User: The target is a RanBD1 domain-containing protein from Oomycota: SDSPDDDCVFDAEKAKVFEFKKDEKRWADKGLHPLKVLVNKDSKKARILVRNEIGKIVLNSSLYKGMSIKAHETKGKKTGVIVSLQVDGAMTQYLLKVNAAKVDEFTKALEKAAASS
The starting nanobody, numbered sequentially like the target, is: EVQLQASGGGLVQAGGSLRLSCAASRSNVNIYAMGWYRQAPGKQRELVASIEDFDDTEYPDSVKGRFAISRDNAENTVYLQMNSLKPEDTAVYYCNTVAINGREFWGQGTQVTVSS

Folding the sequences together gives this model.
Amino acid sequence: SDSPDDDCVFDAEKAKVFEFKKDEKRWADKGLHPLKVLVNKDSKKARILVRNEIGKIVLNSSLYKGMSIKAHETKGKKTGVIVSLQVDGAMTQYLLKVNAAKVDEFTKALEKAAASS
Amino acid sequence: EVQLQASGGGLVQAGGSLRLSCAASRSNVNIYAMGWYRQAPGKQRELVASIEDFDDTEYPDSVKGRFAISRDNAENTVYLQMNSLKPEDTAVYYCNTVAINGREFWGQGTQVTVSS
């Protein structure tokens, strides 16, 4: 959840989450859910938190210095970002889509949060 | 592979209405957008309506206010409601999908004829 120990530096009411399946060479749809970027008030460690409607964790992964944050474009329009995150001990690519109007804000929040981690 | 089946075309009088539908096959392909295009004889294919992520829609000025695109995600189907039809709307109407990687898939088309 949103912990009282965290600052929320980005909030999307709806984000489409895709996980790259290396063995199938395709993006697996993990659903449409709220997404937050959180920064711990004390440690300044940052994470991406995605929960479904009943509060179950869909994605909860740390950001880190030097991580690649790539714009994802379809038909010349930025629609989200691709990031590599450690999930269950493995580095996994995620495509995180938000409304186009929020993509620049999202990217900047990720870059700032990752740099301070 | 996404296979698209369009239907609902036909002959209609000017001022009338028609509803097209397009069912997409089940697949592993992640769809970014679904849309309708039209092509009259001797003309280039042109966008009529699109619906993309977060239900954002787009229409050219020629149909804005008269046509409405919608979709049913449970049925993998997109619809085009066409109102206040004009003879200039006569064309073959094609549905398409655009995957998140930019690949496009096209249906066979359905004829719409608007008589004076």

Advisor: Everything said here about structures and binding comes from computed predictions, not measurements.

User: Categorise the binder mutations D53G, F54L and I100R together: affinity-enhancing, reducing or neutral.

Advisor: Strongly affinity-reducing, by prediction. In the starting CDR2, D53 forms salt bridges with target K16 and K97 while F54 packs alongside; in CDR3, I100 rests on target W27. The variant cannot be placed reliably, and no single mutation can be blamed.

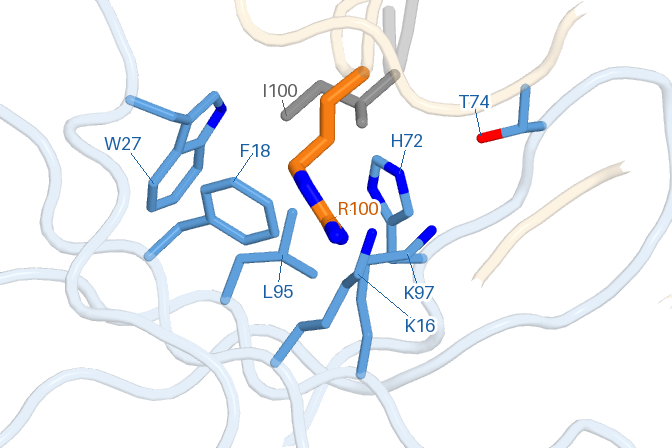
I100R overlaid on the earlier pose, with the old side chain gray, the new one orange, and target residues including F18, W27 and H72 blue. These views use one predicted model apiece and draw its polar contacts as dashes; only those that persist from model to model count as bonds in the text.

User: If we make F54L alone, do we lose affinity?

Advisor: Yes, predicted affinity falls. Phenylalanine contacts target K14, K16, L32, K97, V98 and N99. The smaller leucine picks up A15 but misses L32, K97 and N99. Binder D53 also loses target K16, and new contacts from binder D55 to target K14 and binder I100 to target F18 apparently do not compensate.

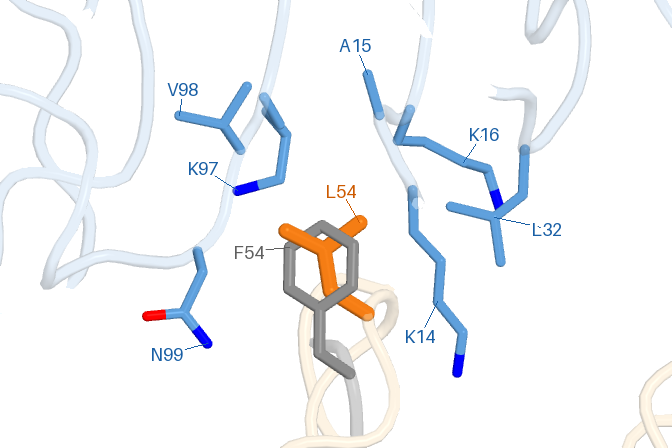
F54L among target K14, K16, L32 and K97.

User: Should I expect V98W to leave binding intact, or change it?

Advisor: Expect a large change for the worse. Binder V98, in CDR3, lies against target K75. With tryptophan no dependable pose emerges, perhaps because its bulky rings do not fit there.

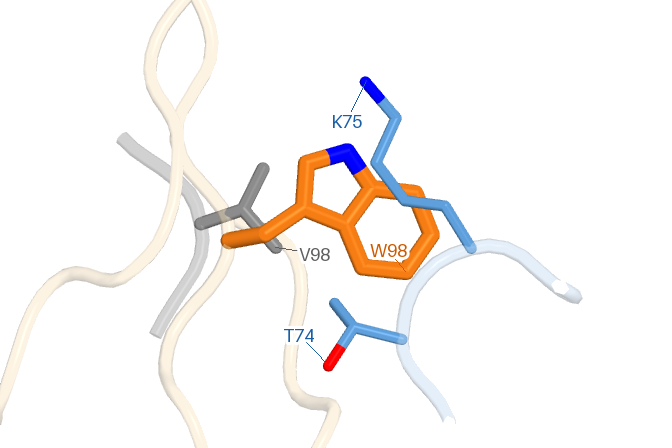
V98W beside target T74 and K75.

User: Tighter or looser binding after F54Y?

Advisor: Much looser, as modelled. Tyrosine only adds a hydroxyl, yet the binding arrangement becomes uncertain. The patch around target L32 and V98 may lack room or a partner for that polar tip.

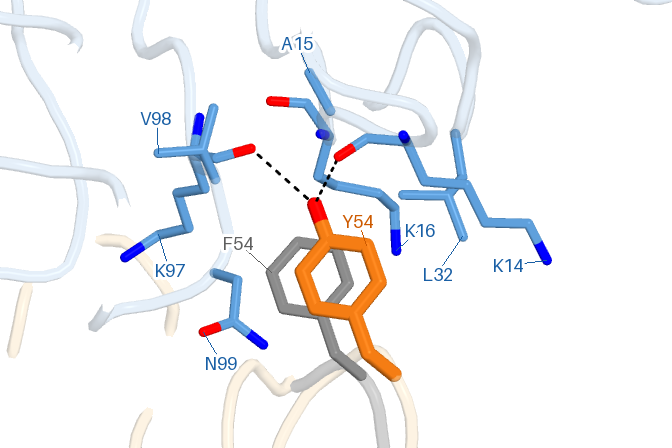
F54Y with target K16, L32 and V98.

User: Does the N28D variant bind more tightly than the incumbent?

Advisor: No, predicted binding is weaker. N28, in CDR1, only grazes target R26. Aspartate could in principle pair with that arginine, but the variant has no trustworthy pose, and the contacts do not explain the loss.

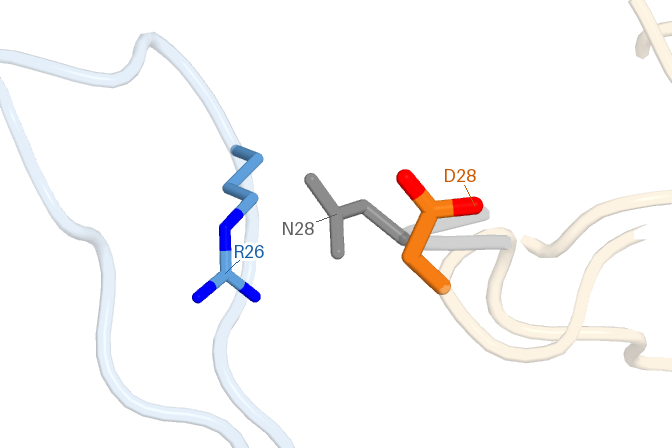
N28D near target R26.

User: How would you categorise Y32H: enhancing, reducing or neutral?

Advisor: Affinity-enhancing in the predictions, so it becomes the incumbent. At this CDR1 position, histidine keeps tyrosine's packing against target T74 and T79 and adds a hydrogen bond to target K97. A ring nitrogen able to accept that bond plausibly explains the gain.

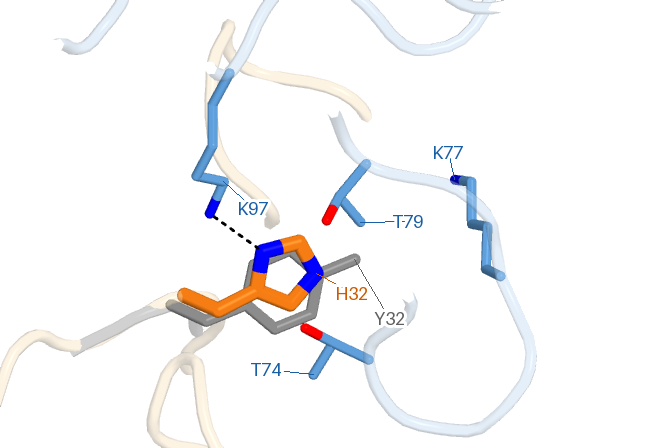
Y32H with target T74, T79 and K97.

User: With H32 in place, does F54A cost affinity?

Advisor: Yes, computed affinity falls sharply. In the incumbent, the ring spans target K14 to K16, L32, and K97 to N99. Alanine's methyl group probably covers too little of this surface, and no convincing complex results.

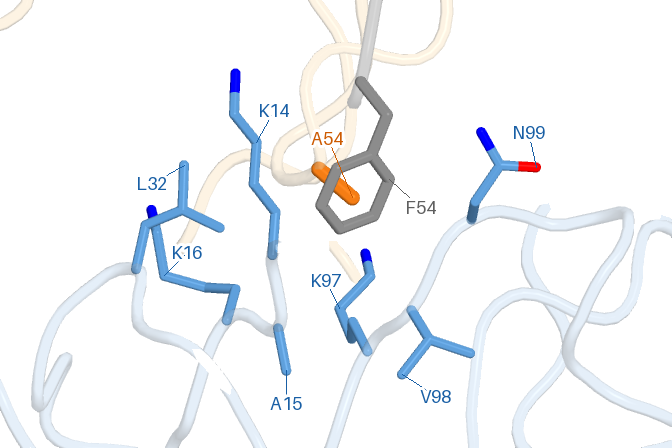
F54A facing target A15, L32 and V98.

User: Would F54L on this background leave binding intact, or change it?

Advisor: It is predicted to leave binding about intact, so the incumbent keeps F54. Leucine holds only target A15, K16 and V98. Binder D53 loses its salt bridge to target K16, and binder E52 its packing against target K77. The same mutation hurts alongside Y32, so H32 may make the interface less dependent on the ring.

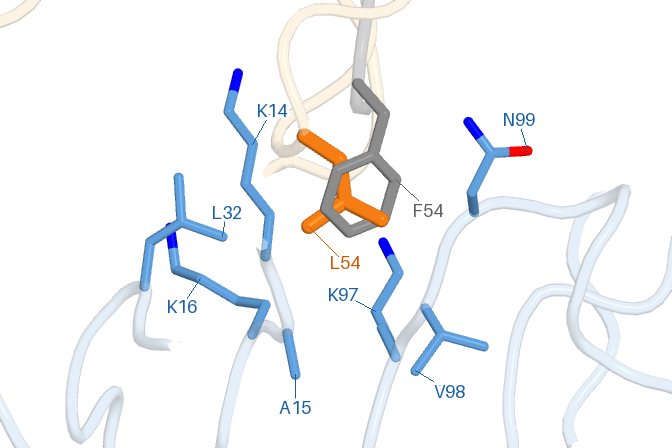
F54L against target A15, K16 and V98.

User: Is binding tighter or looser with V98A?

Advisor: Far looser, by prediction. Alanine removes the branches of the valine that meets target K75, and the binder finds no reliable placement. Since tryptophan also fails, the position seems to need a close fit in size.

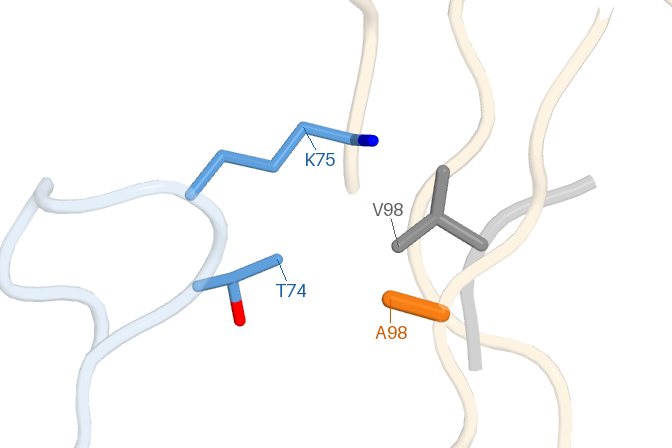
V98A next to target T74 and K75.

User: Does the F54S variant hold the target more tightly than the incumbent?

Advisor: No, modelled binding is much weaker. The ring's broad packing dwindles to a brush with target K14 and L32, suggesting that serine is too small and polar for this patch. Elsewhere, binder I100 gains target F18, while binder E52 stops packing against target K77.

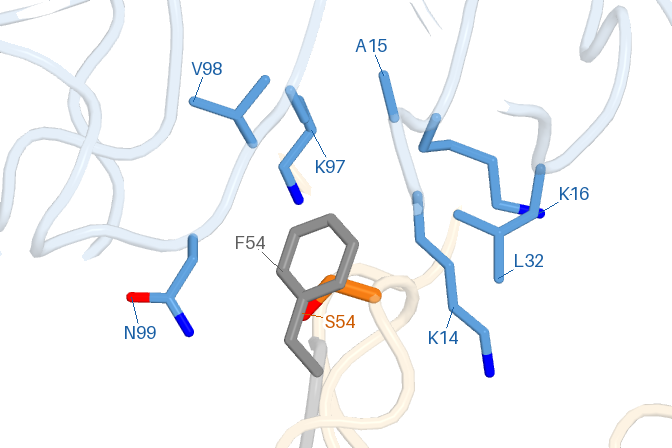
F54S with target K14, K16 and L32.

User: Categorise I100Y by its effect on affinity.

Advisor: Strongly affinity-reducing, as computed. I100 leans on target W27 while its backbone hydrogen-bonds to target H72 and T74. A larger side chain might push that backbone out of line, though the variant gives no firm pose to confirm this.

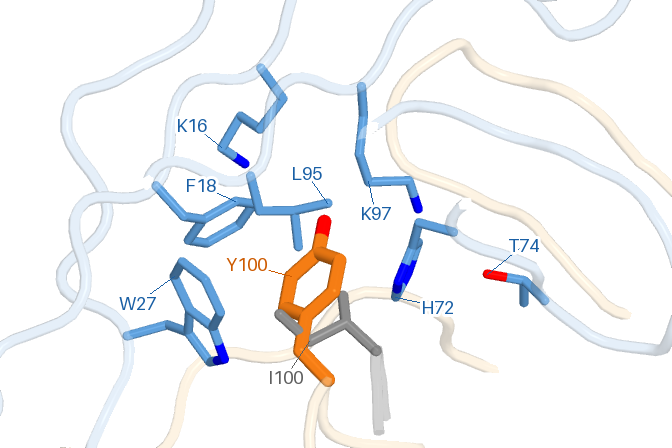
I100Y among target W27, H72 and T74.

User: If we combine N30D, H32V and F54R, do we lose affinity?

Advisor: Yes, predicted affinity drops steeply, and the pose is unresolved. In the incumbent, CDR1's N30 contacts target F18 and hydrogen-bonds to the backbone of target W27. Aspartate lacks asparagine's side-chain donor, valine cannot hydrogen-bond to target K97 as histidine does, and arginine brings positive charge among target lysines. Any of these could contribute.

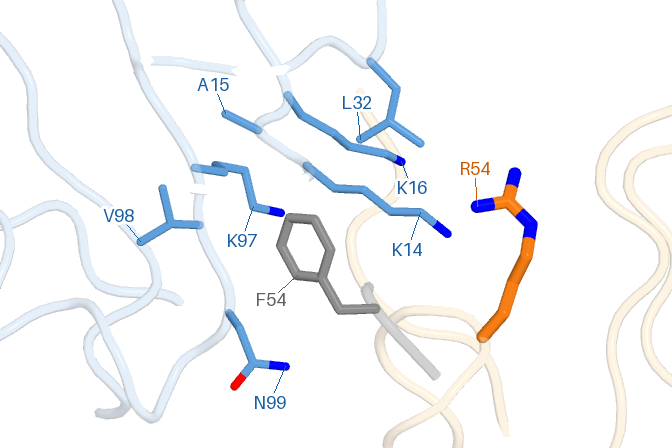
F54R overlaid on the earlier pose, near target K14, K16 and K97.

User: Should I expect V98G to preserve binding or alter it?

Advisor: Expect it to become far worse. Glycine leaves no side chain to meet target K75 and may also loosen the base of CDR3. As with alanine and tryptophan, no credible arrangement appears.

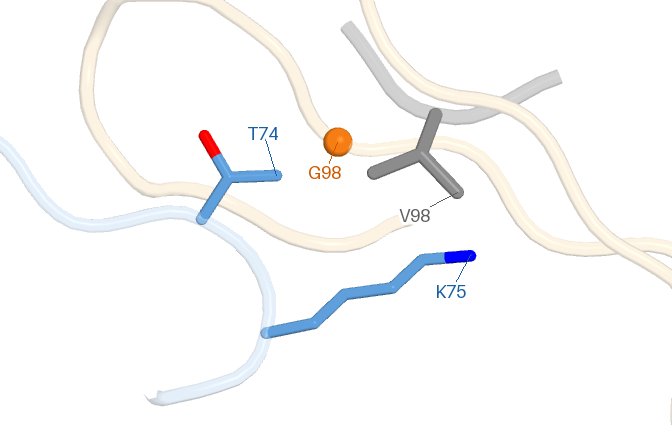
V98G alongside target T74 and K75.

User: Tighter or looser after N101F?

Advisor: Tighter, the predictions say, and F101 joins H32 in the incumbent. This CDR3 asparagine has no consistent partner, whereas phenylalanine packs against target W27 and H72, whose rings probably suit an aromatic neighbour. Binder I100 switches from target W27 to F18, and binder E52 loses its packing against target K77 while keeping the salt bridge.

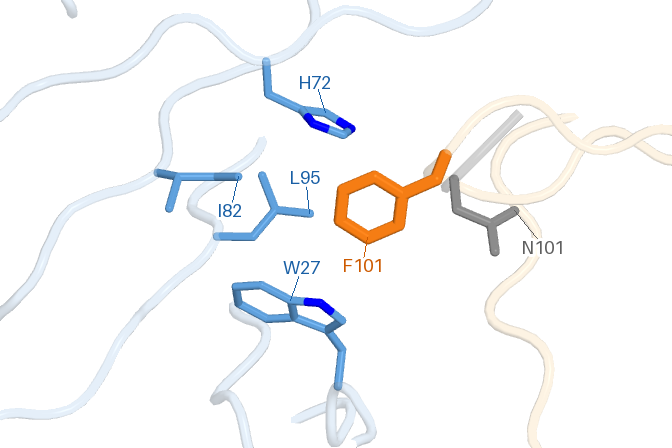
N101F with target W27, H72, I82 and L95.

User: Does an I100Y variant bind more tightly than this new incumbent?

Advisor: No, predicted binding is again much weaker, with no settled pose. Isoleucine now rests on target F18, still making its backbone bonds to target H72 and T74. Tyrosine fails on both backgrounds, which suggests that its shape suits this site poorly.

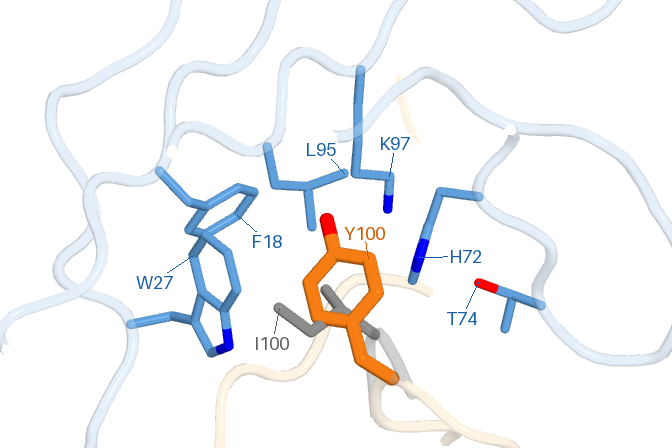
I100Y overlaid on the earlier pose, with target F18, W27, H72 and T74.

User: Categorise E52D, F54L and D56S together: enhancing, reducing or neutral.

Advisor: Affinity-enhancing, as modelled, and all three CDR2 mutations carry forward. L54 packs more narrowly than the ring, against target A15, K16 and V98, but gains a backbone hydrogen bond to target K14. Binder D55 also forms a salt bridge with that lysine.

Against this, D52 loses the bridge to target K77, S56 gives up a hydrogen bond and merely skims target N99, and binder D53 loses its bridge to target K16. The loop may sit better overall, but the contacts do not clearly explain the gain, and no one mutation can take the credit.

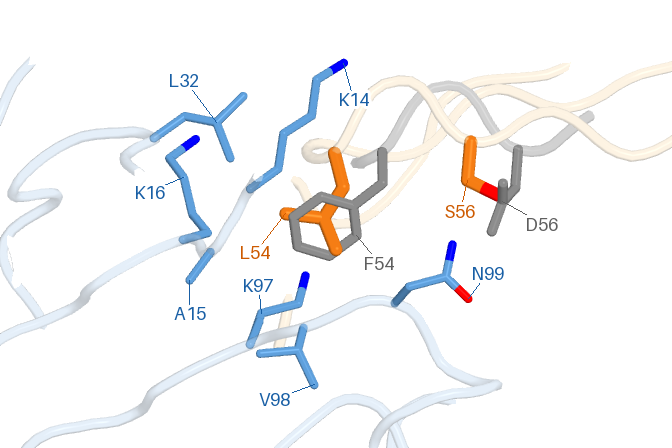
F54L and D56S with target K14, A15, K16, V98 and N99.

User: If we make A99P, is affinity lost?

Advisor: Yes, predicted affinity falls. Either residue at this CDR3 position makes only glancing contact with target T74, but binder I100 loses its backbone bond to that threonine, and binder D55 its bridge to target K14. Proline's constrained backbone may distort the loop.

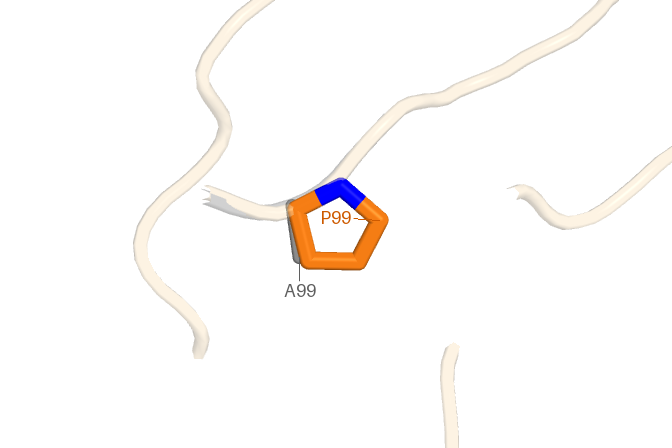
A99P, with no target residue close enough to be drawn.

User: Which design comes out best overall?

Advisor: The one carrying Y32H, E52D, F54L, D56S and N101F, which has a confidently modelled interface and is predicted to bind far better than the start: EVQLQASGGGLVQAGGSLRLSCAASRSNVNIHAMGWYRQAPGKQRELVASIDDLDSTEYPDSVKGRFAISRDNAENTVYLQMNSLKPEDTAVYYCNTVAIFGREFWGQGTQVTVSS

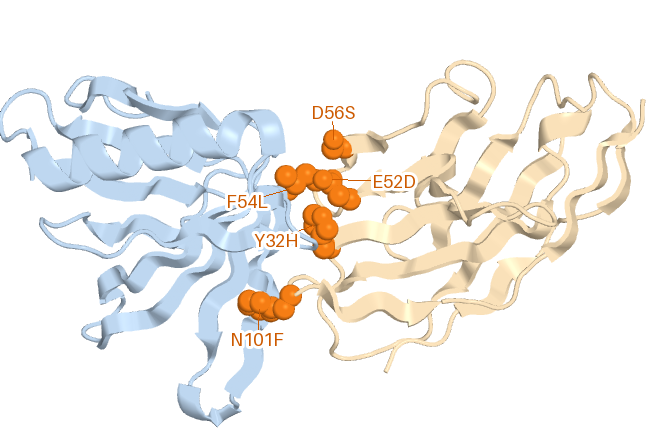
The final complex, with the target pale blue, the binder pale orange and the mutated side chains as orange spheres.

User: What does this target want from a binder?

Advisor: The predictions favor closely fitted hydrophobic side chains in CDR3: valine at 98 against target K75, isoleucine at 100 against target F18, and an aromatic ring at 101 against target W27 and H72. The backbone at 100 should stay bonded to target H72 and T74.

In CDR1, they favor histidine at 32, bonding to target K97, with N30 retained against target F18 and W27. The best design also pairs binder D53, D55 and E104 with target K97, K14 and K75 respectively, though no variant tests these acids or N30 alone. Binder position 54 needs a sizeable nonpolar side chain: phenylalanine, or leucine in the company of H32, D52 and S56.

The predictions argue against alanine, serine or tyrosine at 54, glycine, alanine or tryptophan at 98, tyrosine at 100, proline at 99 and aspartate at 28.